The target is a YbhB/YbcL family Raf kinase inhibitor-like protein.

Target sequence: MTDAPFAPAASIPPAYTCDGADVSPPLAWTAPPDGTESVIVVVDDPDAPGAGSFTHWVVYNLPPVVTTLPRDYRPAASRLTNTPPAPRAAVNDFGDRGYGGPCPPAGMEHRYLFSVYALDATLNLPDEAGPAQVVAAMMGHVLDKGVRAGTYQRDENASAARGTRGAQATT

Starting minibinder: NVGLARKAAEYLIENYPDFEEFLKPLETMKKSFIRLADSDEEKERFLKMFEEVKQKKKKEVEENQ

Backbone model:
């Protein structure tokens, strides 16, 4: 991942978070190595509570000629066929298909890793595949990866304006 | 990262009932993450995590007979 609407390790603009439009940011990366058959984009929060990370976005089967994604990218989902394999979004850890932006606990800064993987194969996964299934299927096929980290911290006052329930409680 | 790798490795626990059949994809996954790791510290975290998942699978196989 070589370009995003934030400098490396810098704050992610609210437009790409639960405090804004909650859409995927525009992204770019350098051309993948020869032999690449598909590209995967992953966004995950390694600072989320619990044993594993929290995965915000997985897009798989991007063609190797594609080296950018627009703002608010939504690959078409297909439940019936994968011919030729079109790009697809997995079910994220919110339980939704596609991108869900940063939404850490009020006043807590989390890191968000925007990763791109170049694979020597395409993946054929069920419609309900989540991040674990995608990552398990891609291992053994990864030719290269790139990573860009961003951060996000929600305003304590924004959470106070919603009362003690906070944005993550959403009552 | 190590959390994402753990999520994928624990998925293998559920999908490979036999311990020997589980080890093959686990080793493939481990090698991939170790090769792609950004530092020696990250490699050590991956090694520890994959050993923990292996031990978890071993216990579950013993409980399921």
């Amino acid at each position: 991942m070589t370009d995003a609407p934030f400098a490396p390790a810098a704050s992610i603009p609210p437009a790409y978070t639960c405090d804004g439009a909650d859409v995927s940011p525009p992204l770019a990366w350098t051309a993948p190595p020869d032999g690449t058959e598909s590209v995967i984009v992953v966004v995950d929060d390694p600072d989320a509570p619990g044993a594993g990370s929290f995965t915000h976005w997985v897009v798989y089967n991007l063609p190797p000629v594609v080296t950018t994604l627009p703002r608010d990218y939504r690959p078409a989902a297909s439940r019936l066929t994968n011919t030729p394999p079109a790009p697809r979004a997995a079910v994220n850890d919110f339980g939704d298909r596609g991108y869900g932006g940063p939404c850490p606990p009020a006043g807590m800064e989390h890191r968000y890793l925007f990763s791109v993987y170049a694979l020597d194969a395409t993946l054929n996964l069920p419609d309900e595949a989540g991040p674990a299934q995608v990552v398990a299927a891609m291992m053994g096929h990864v030719l290269d990866k790139g990573v860009r980290a961003g951060t996000y911290q929600r305003d304590e006052n924004a959470s106070a304006a919603r009362g003690t329930r906070g944005a993550q409680a959403t009552t | 990262n190590v959390g994402l790798a753990r999520k994928a490795a624990e998925y293998l626990i559920e999908n490979y009932p036999d311990f020997e059949e589980f080890l093959k994809p686990l080793e493939t996954m481990k090698k991939s993450f170790i090769r792609l790791a950004d530092s020696d510290e990250e490699k050590e975290r991956f090694l520890k995590m994959f050993e923990e998942v292996k031990q978890k699978k071993k216990k579950e196989v013993e409980e399921n007979q």

All structures and outcomes here are computed predictions, and no binding has been measured.

The first variant carries R6L in helix 1 of the binder, and it ranks worse than the starting design, which remains the parent. Arginine rests against target A51, and leucine does the same. The contacts do not explain the drop, though a long, polar side chain may suit this spot better than a hydrophobic one.

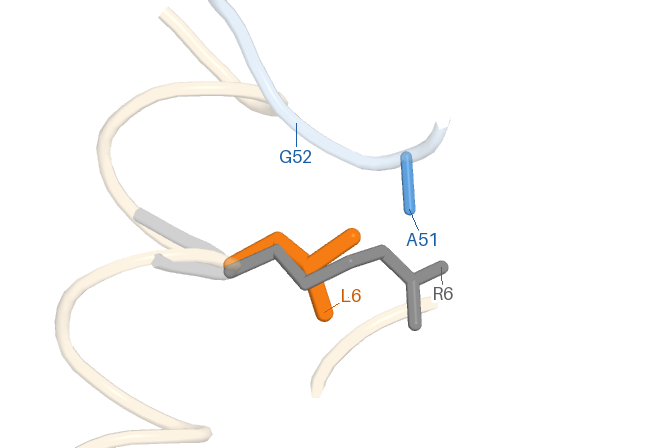
R6L, with the old side chain in gray, the new one in orange, and target A51 and G52 in blue. These views use one predicted model apiece and draw its polar contacts as dashes; some don't hold up in repeat predictions, and the text doesn't count them.

L4K, also in helix 1, ranks far lower than the parent. L4 lies against target V135 and makes a backbone hydrogen bond to target S53, whereas the lysine variant cannot be placed on the target with confidence. A charged amine is probably a poor match for the nonpolar surface that leucine covers.

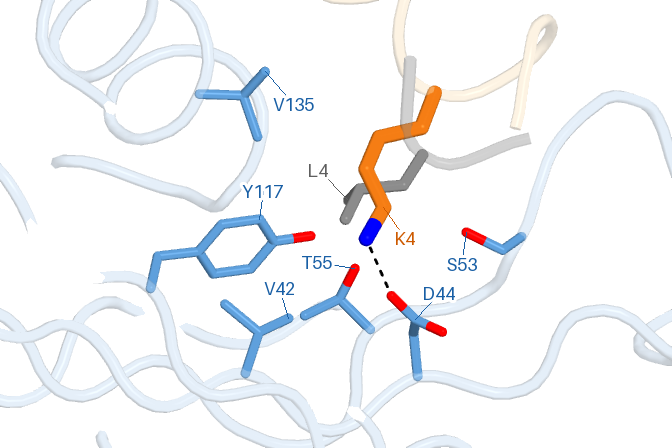
L4K among target V42, D44, S53, T55, Y117 and V135.

With A8G in helix 1, the predicted effect is positive, and this variant becomes the parent. Alanine sits against target V135 and A136, while glycine only grazes these and A132. Elsewhere, binder L4 gains contact with target V42 and binder L36 with target D144, although binder S32 loses its packing against target M139. Removing the methyl group may let the binder settle more closely against the target helix.

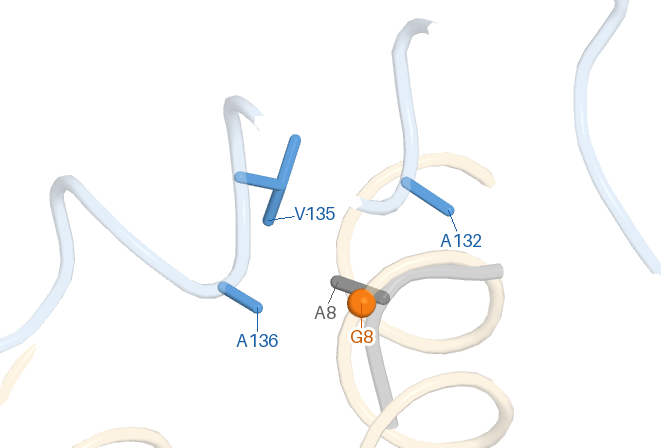
A8G facing target A132, V135 and A136.

G8E, at the same position, underperforms badly in silico. The light touch of glycine on target A132, V135 and A136 gives way to a complex with no reliable pose. Glutamate likely brings both too much bulk and an unpartnered charge to this tight, nonpolar spot.

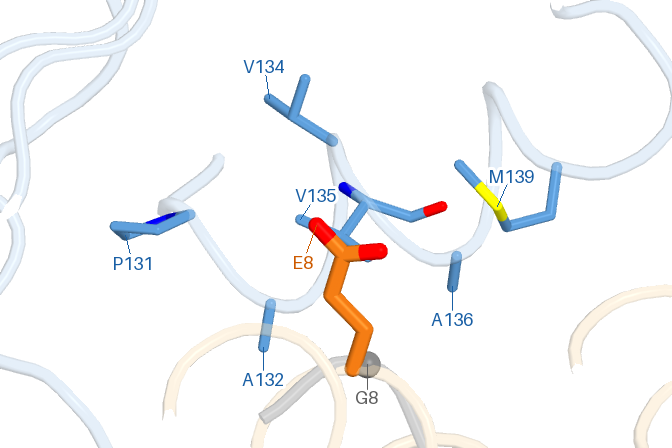
G8E laid onto the parent's pose, near target A132, V135, A136 and M139.

The swap N1Y, at the binder's N-terminus, gives a much poorer predicted binder. Asparagine hydrogen-bonds to target D44 and touches target L113, and tyrosine keeps only the L113 contact. The large ring may be unable to reach a polar partner in the way a short side chain can.

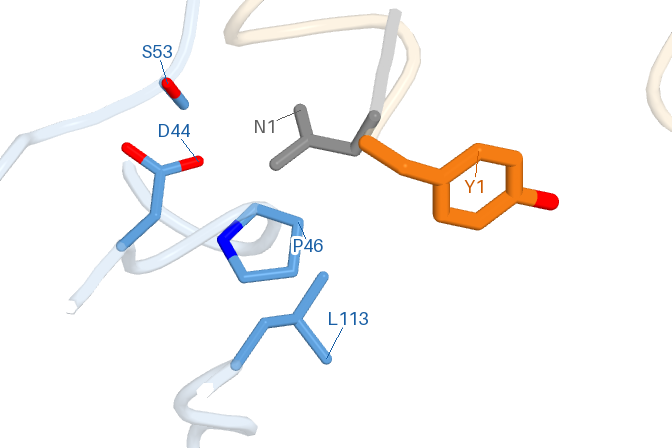
N1Y beside target D44, P46, S53 and L113.

R6V ranks lower than the parent. Valine keeps the contact with target A51 and adds G52, but nearby hydrogen bonds shift: binder G3 gains a backbone bond to target S53, binder L4 loses its own, and binder K7 loses its bond to target T55. As with leucine, a shorter hydrophobic residue seems an inadequate substitute for arginine.

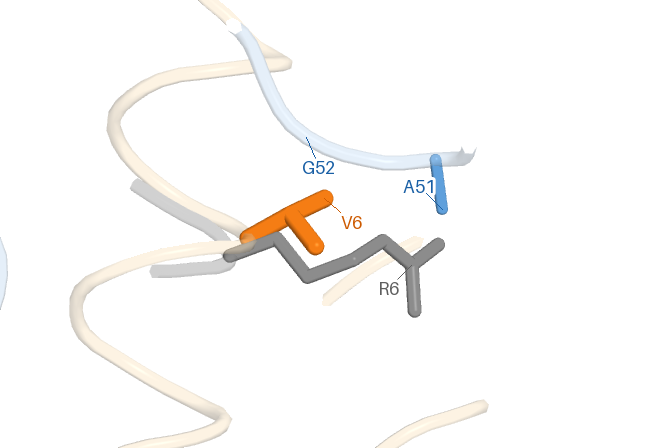
R6V next to target A51 and G52.

In helix 2, F33K has a strongly negative predicted effect. The phenylalanine ring leans on target V135, the same residue that binder L4 reaches from helix 1. With lysine there is no dependable placement of the binder, which suggests that the area around V135 needs hydrophobic cover from both helices.

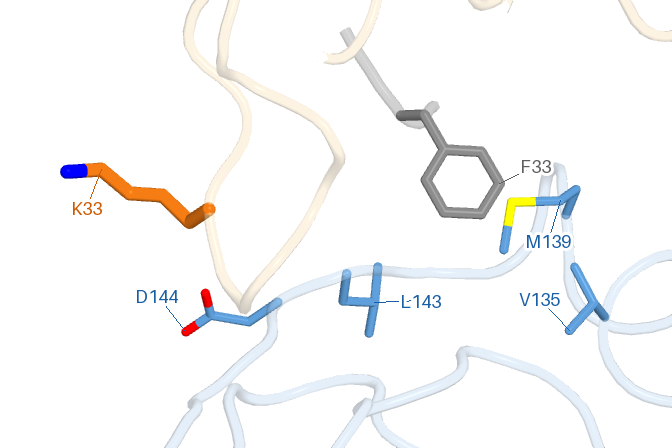
F33K laid onto the parent's pose, with target V135, M139, L143 and D144.

The G8W variant ranks far worse. Where glycine just brushes target A132, V135 and A136, tryptophan leaves the binding pose uncertain. There is presumably no room for an indole ring where the binder and target helices pass so close together.

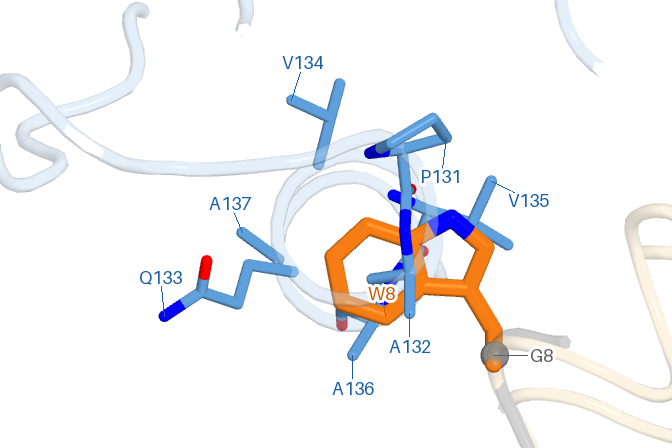
G8W laid onto the parent's pose, along target residues P131 to A137.

R35N, in helix 2, underperforms the parent in silico. Arginine hydrogen-bonds to the backbone of target V142, while asparagine makes no lasting contact with the target. Both side chains can donate hydrogen bonds, so the likely difference is reach, with asparagine too short to span the gap.

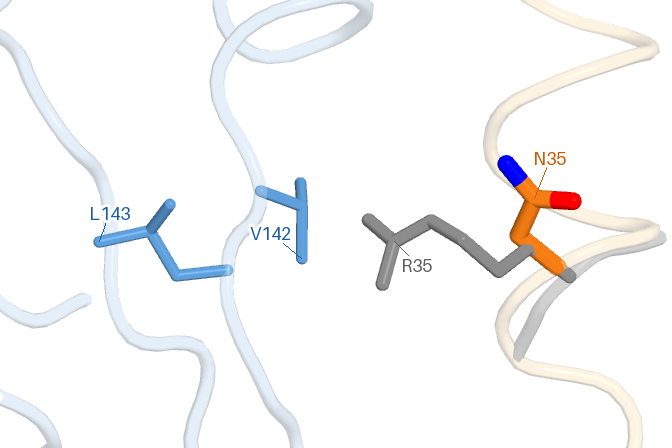
R35N near target V142 and L143.

E42A, in helix 3, ranks much lower. Glutamate only skims target K145, yet the alanine variant has no confidently modelled pose. So faint a contact does not explain so large a drop. The acid may offer a useful charge attraction to the lysine or help stabilize the binder's own fold.

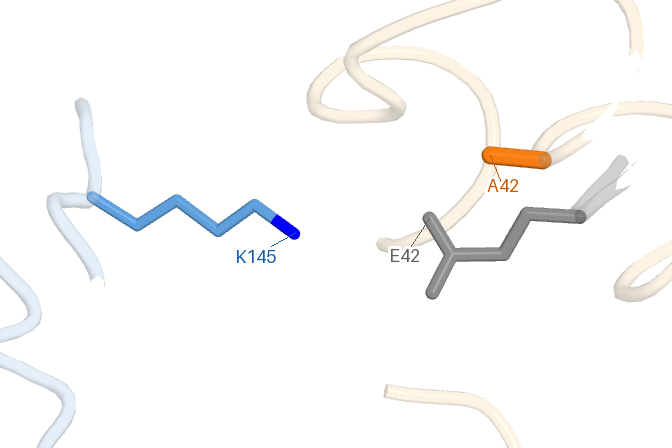
E42A and target K145.

Back in helix 1, L4V makes a far poorer predicted binder. In the parent, leucine touches target V42 and V135 and bonds through its backbone to target S53, but with valine no convincing pose emerges. Since valine is also hydrophobic, this result and L4K together suggest that the site needs the length and shape of leucine as well as its nonpolar character.

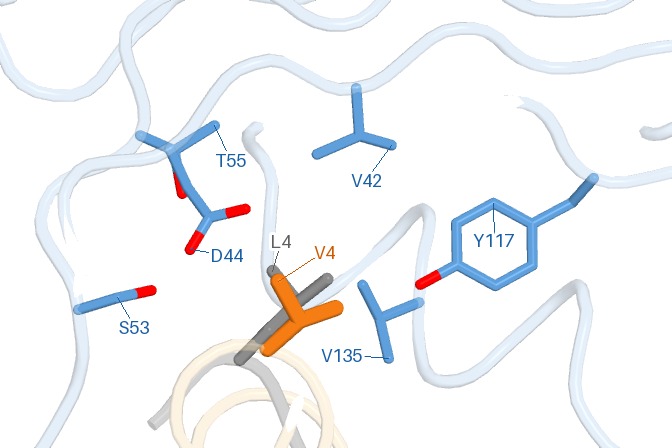
L4V surrounded by target V42, D44, S53, T55, Y117 and V135.

For G8F, the predicted effect is large and negative. Glycine's glancing contact with target A132, V135 and A136 is replaced by no trustworthy arrangement of the two proteins. Phenylalanine is chemically suited to these nonpolar residues, so its size is the probable obstacle.

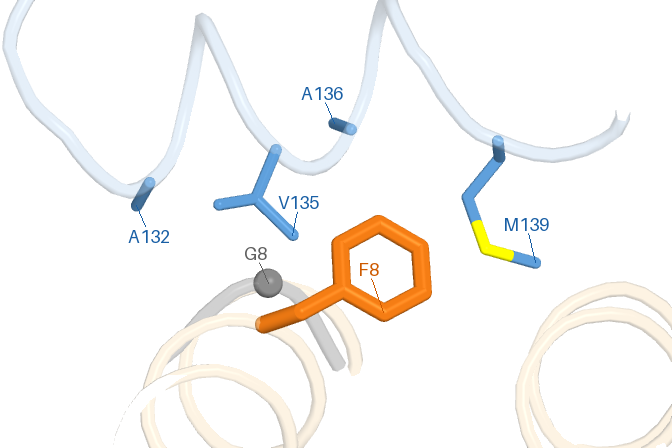
G8F with target A132, V135, A136 and M139.

G8V ranks far below the parent. Valine does pack against target V135 and A136, which glycine hardly reaches. Binder G3 also gains a backbone hydrogen bond to target S53, and binder R6 a contact with target G52. However, binder L4, K7 and F33 lose their respective contacts with target V42, T55 and V135. The branched side chain appears to act as a wedge, making its own contacts at the expense of those around it.

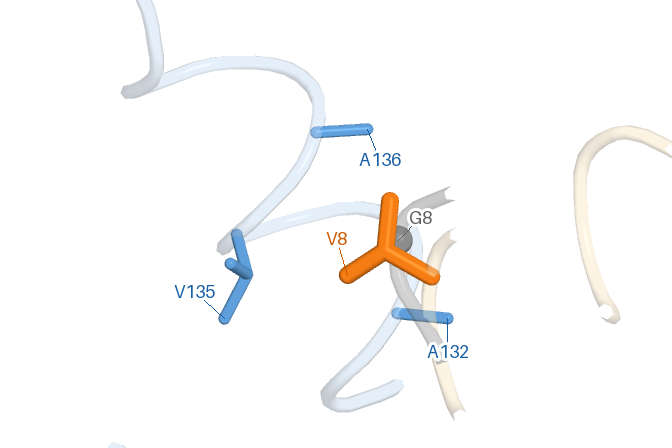
G8V opposite target A132, V135 and A136.

Further along helix 1, L12D underperforms by a wide margin in silico. Leucine makes only marginal contact with target A136, and the aspartate variant cannot be positioned reliably. That contact alone hardly accounts for the result. Leucine may support the packing of the binder's helices, or a charge may be unwelcome so near the nonpolar interface.

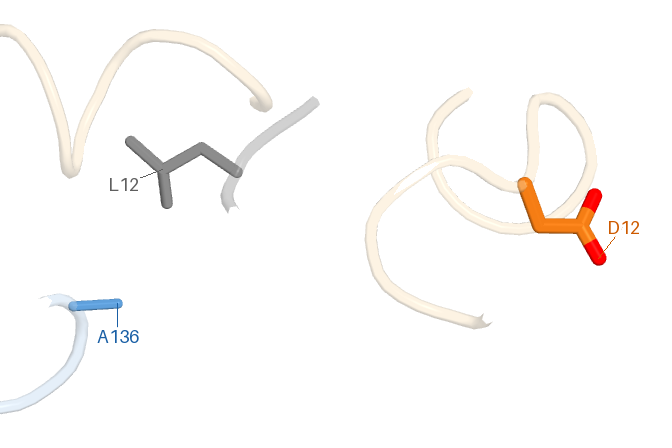
L12D laid onto the parent's pose, beside target A136.

S32D, in helix 2, ranks higher and is carried forward with A8G as the new parent. Serine has no persistent target contact in the A8G design. Aspartate lies against target M139 and hydrogen-bonds to the backbone of target G140, restoring interactions that serine makes in the starting design, while binder L4 loses its contact with target V42. A carboxylate is a good acceptor for a backbone NH and may hold this target loop more steadily.

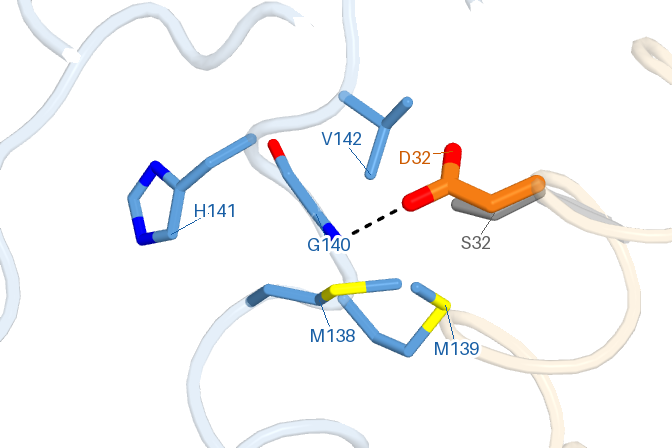
S32D alongside target M138, M139, G140, H141 and V142.

With E14K in helix 1, the ranking is about unchanged, and the swap is not kept. Neither glutamate nor lysine makes steady contact with the target, which probably explains why even a charge reversal matters so little.

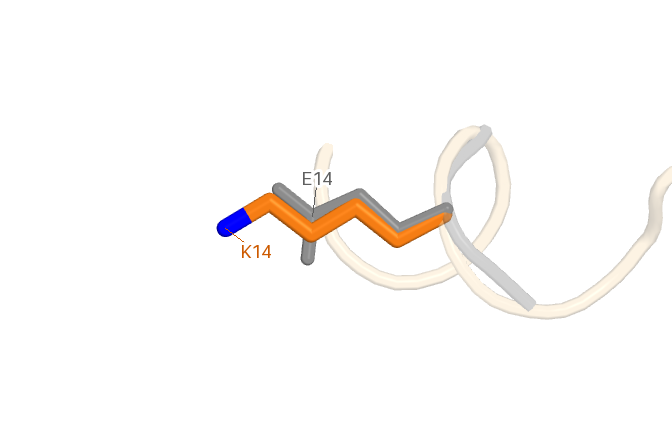
E14K, with no target residue close enough to be drawn.

The K7Y variant, in helix 1, is a much poorer predicted binder. Lysine forms a salt bridge with target D93, hydrogen-bonds to target T55 and the S53 backbone, and touches target A132. Tyrosine keeps the S53 bond, hydrogen-bonds to D93 and lies against target S53, D93, P131 and A132, but the salt bridge and the T55 bond are gone. Binder L4 regains target V42 while losing its bond to S53, and binder L36 leaves target D144. The added packing apparently cannot replace a positive charge in this polar site.

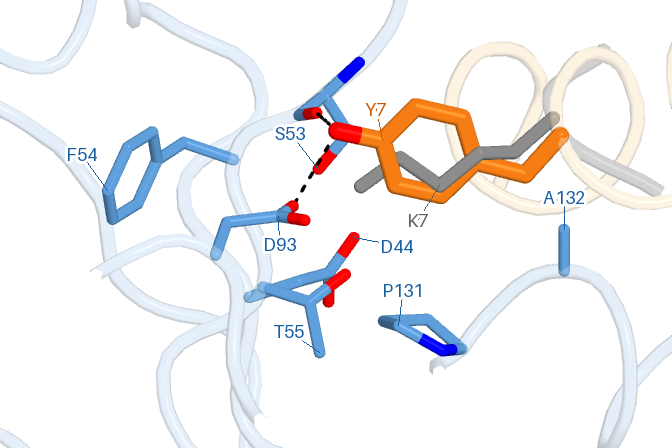
K7Y among target S53, F54, T55, D93, P131 and A132.

N1D has a roughly neutral predicted effect, so the parent keeps N1. Aspartate still touches target L113, but it trades the hydrogen bond to target D44 for one to target S53 and puts its negative charge near that of D44. The new bond may offset the repulsion. Read beside N1Y, this suggests that a small polar residue matters more here than the particular bond to D44.

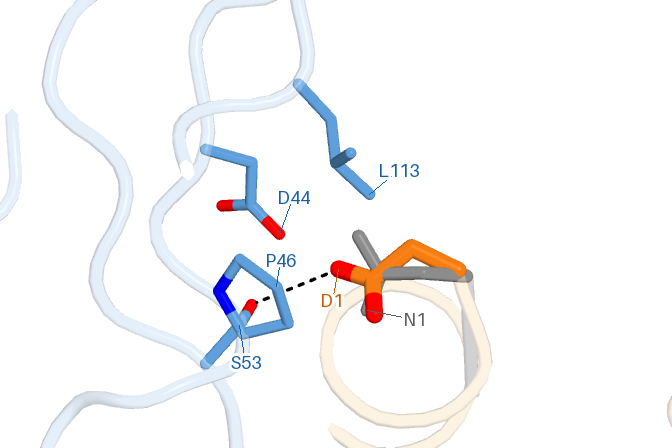
N1D beside target D44, P46, S53 and L113.

Y16I, in the loop after helix 1, ranks about level with the parent and is not adopted. Neither side chain engages the target consistently. Binder L4 picks up target V42 again, with no evident benefit to the ranking.

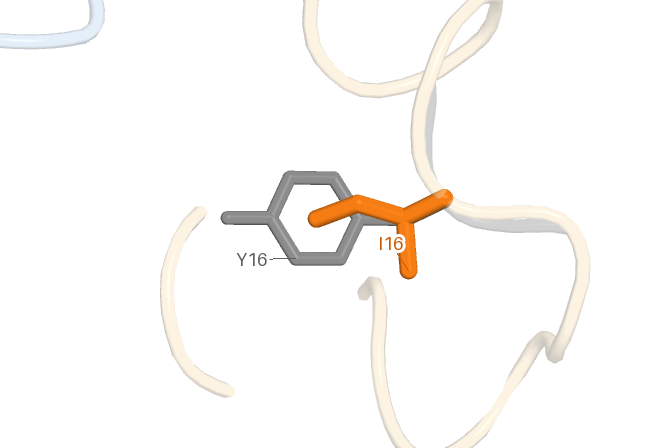
Y16I, with no target residue near enough to show.

The best design overall carries A8G and S32D. It ranks far better than the starting design, and its interface is predicted with confidence.

Final sequence: NVGLARKGAEYLIENYPDFEEFLKPLETMKKDFIRLADSDEEKERFLKMFEEVKQKKKKEVEENQ

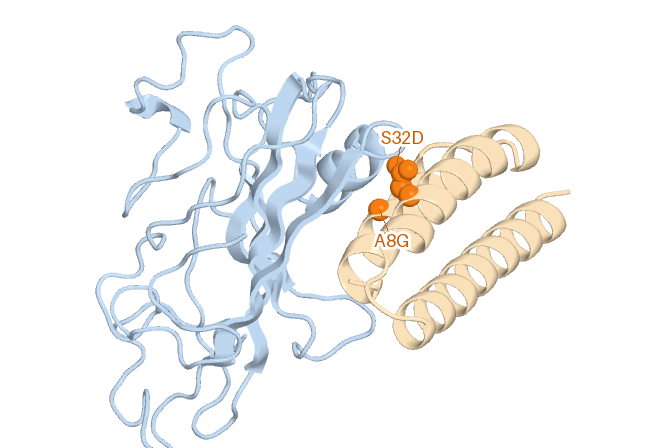
The whole final complex, with the target in pale blue, the binder in pale orange and the changes A8G and S32D as orange spheres.

The predictions favor a binder that fits closely over the target helix bearing A132, V135 and A136. Binder L4 and F33 cover V135 and should stay large and hydrophobic: lysine is very costly at either, and so is valine at position 4. Binder position 8 does best as glycine, with alanine behind it and every larger residue tried far worse. Binder Y11, M29 and L36 extend the modelled packing, though no variant tests them.

Around this nonpolar center, the predictions favor polar side chains of suitable charge and reach. These are lysine at binder position 7 for target D93, T55 and S53, aspartate at 32 for the target G140 backbone, arginine at 35 for the target V142 backbone, and asparagine or aspartate at 1. Arginine at 6 is preferred to leucine or valine. Binder L12 and E42 are worth keeping despite their faint contacts, while positions 14 and 16 tolerate the swaps tried. The main things to avoid are bulk at position 8, charge in or beside the hydrophobic patch, and tyrosine in place of the polar residues at 1 and 7.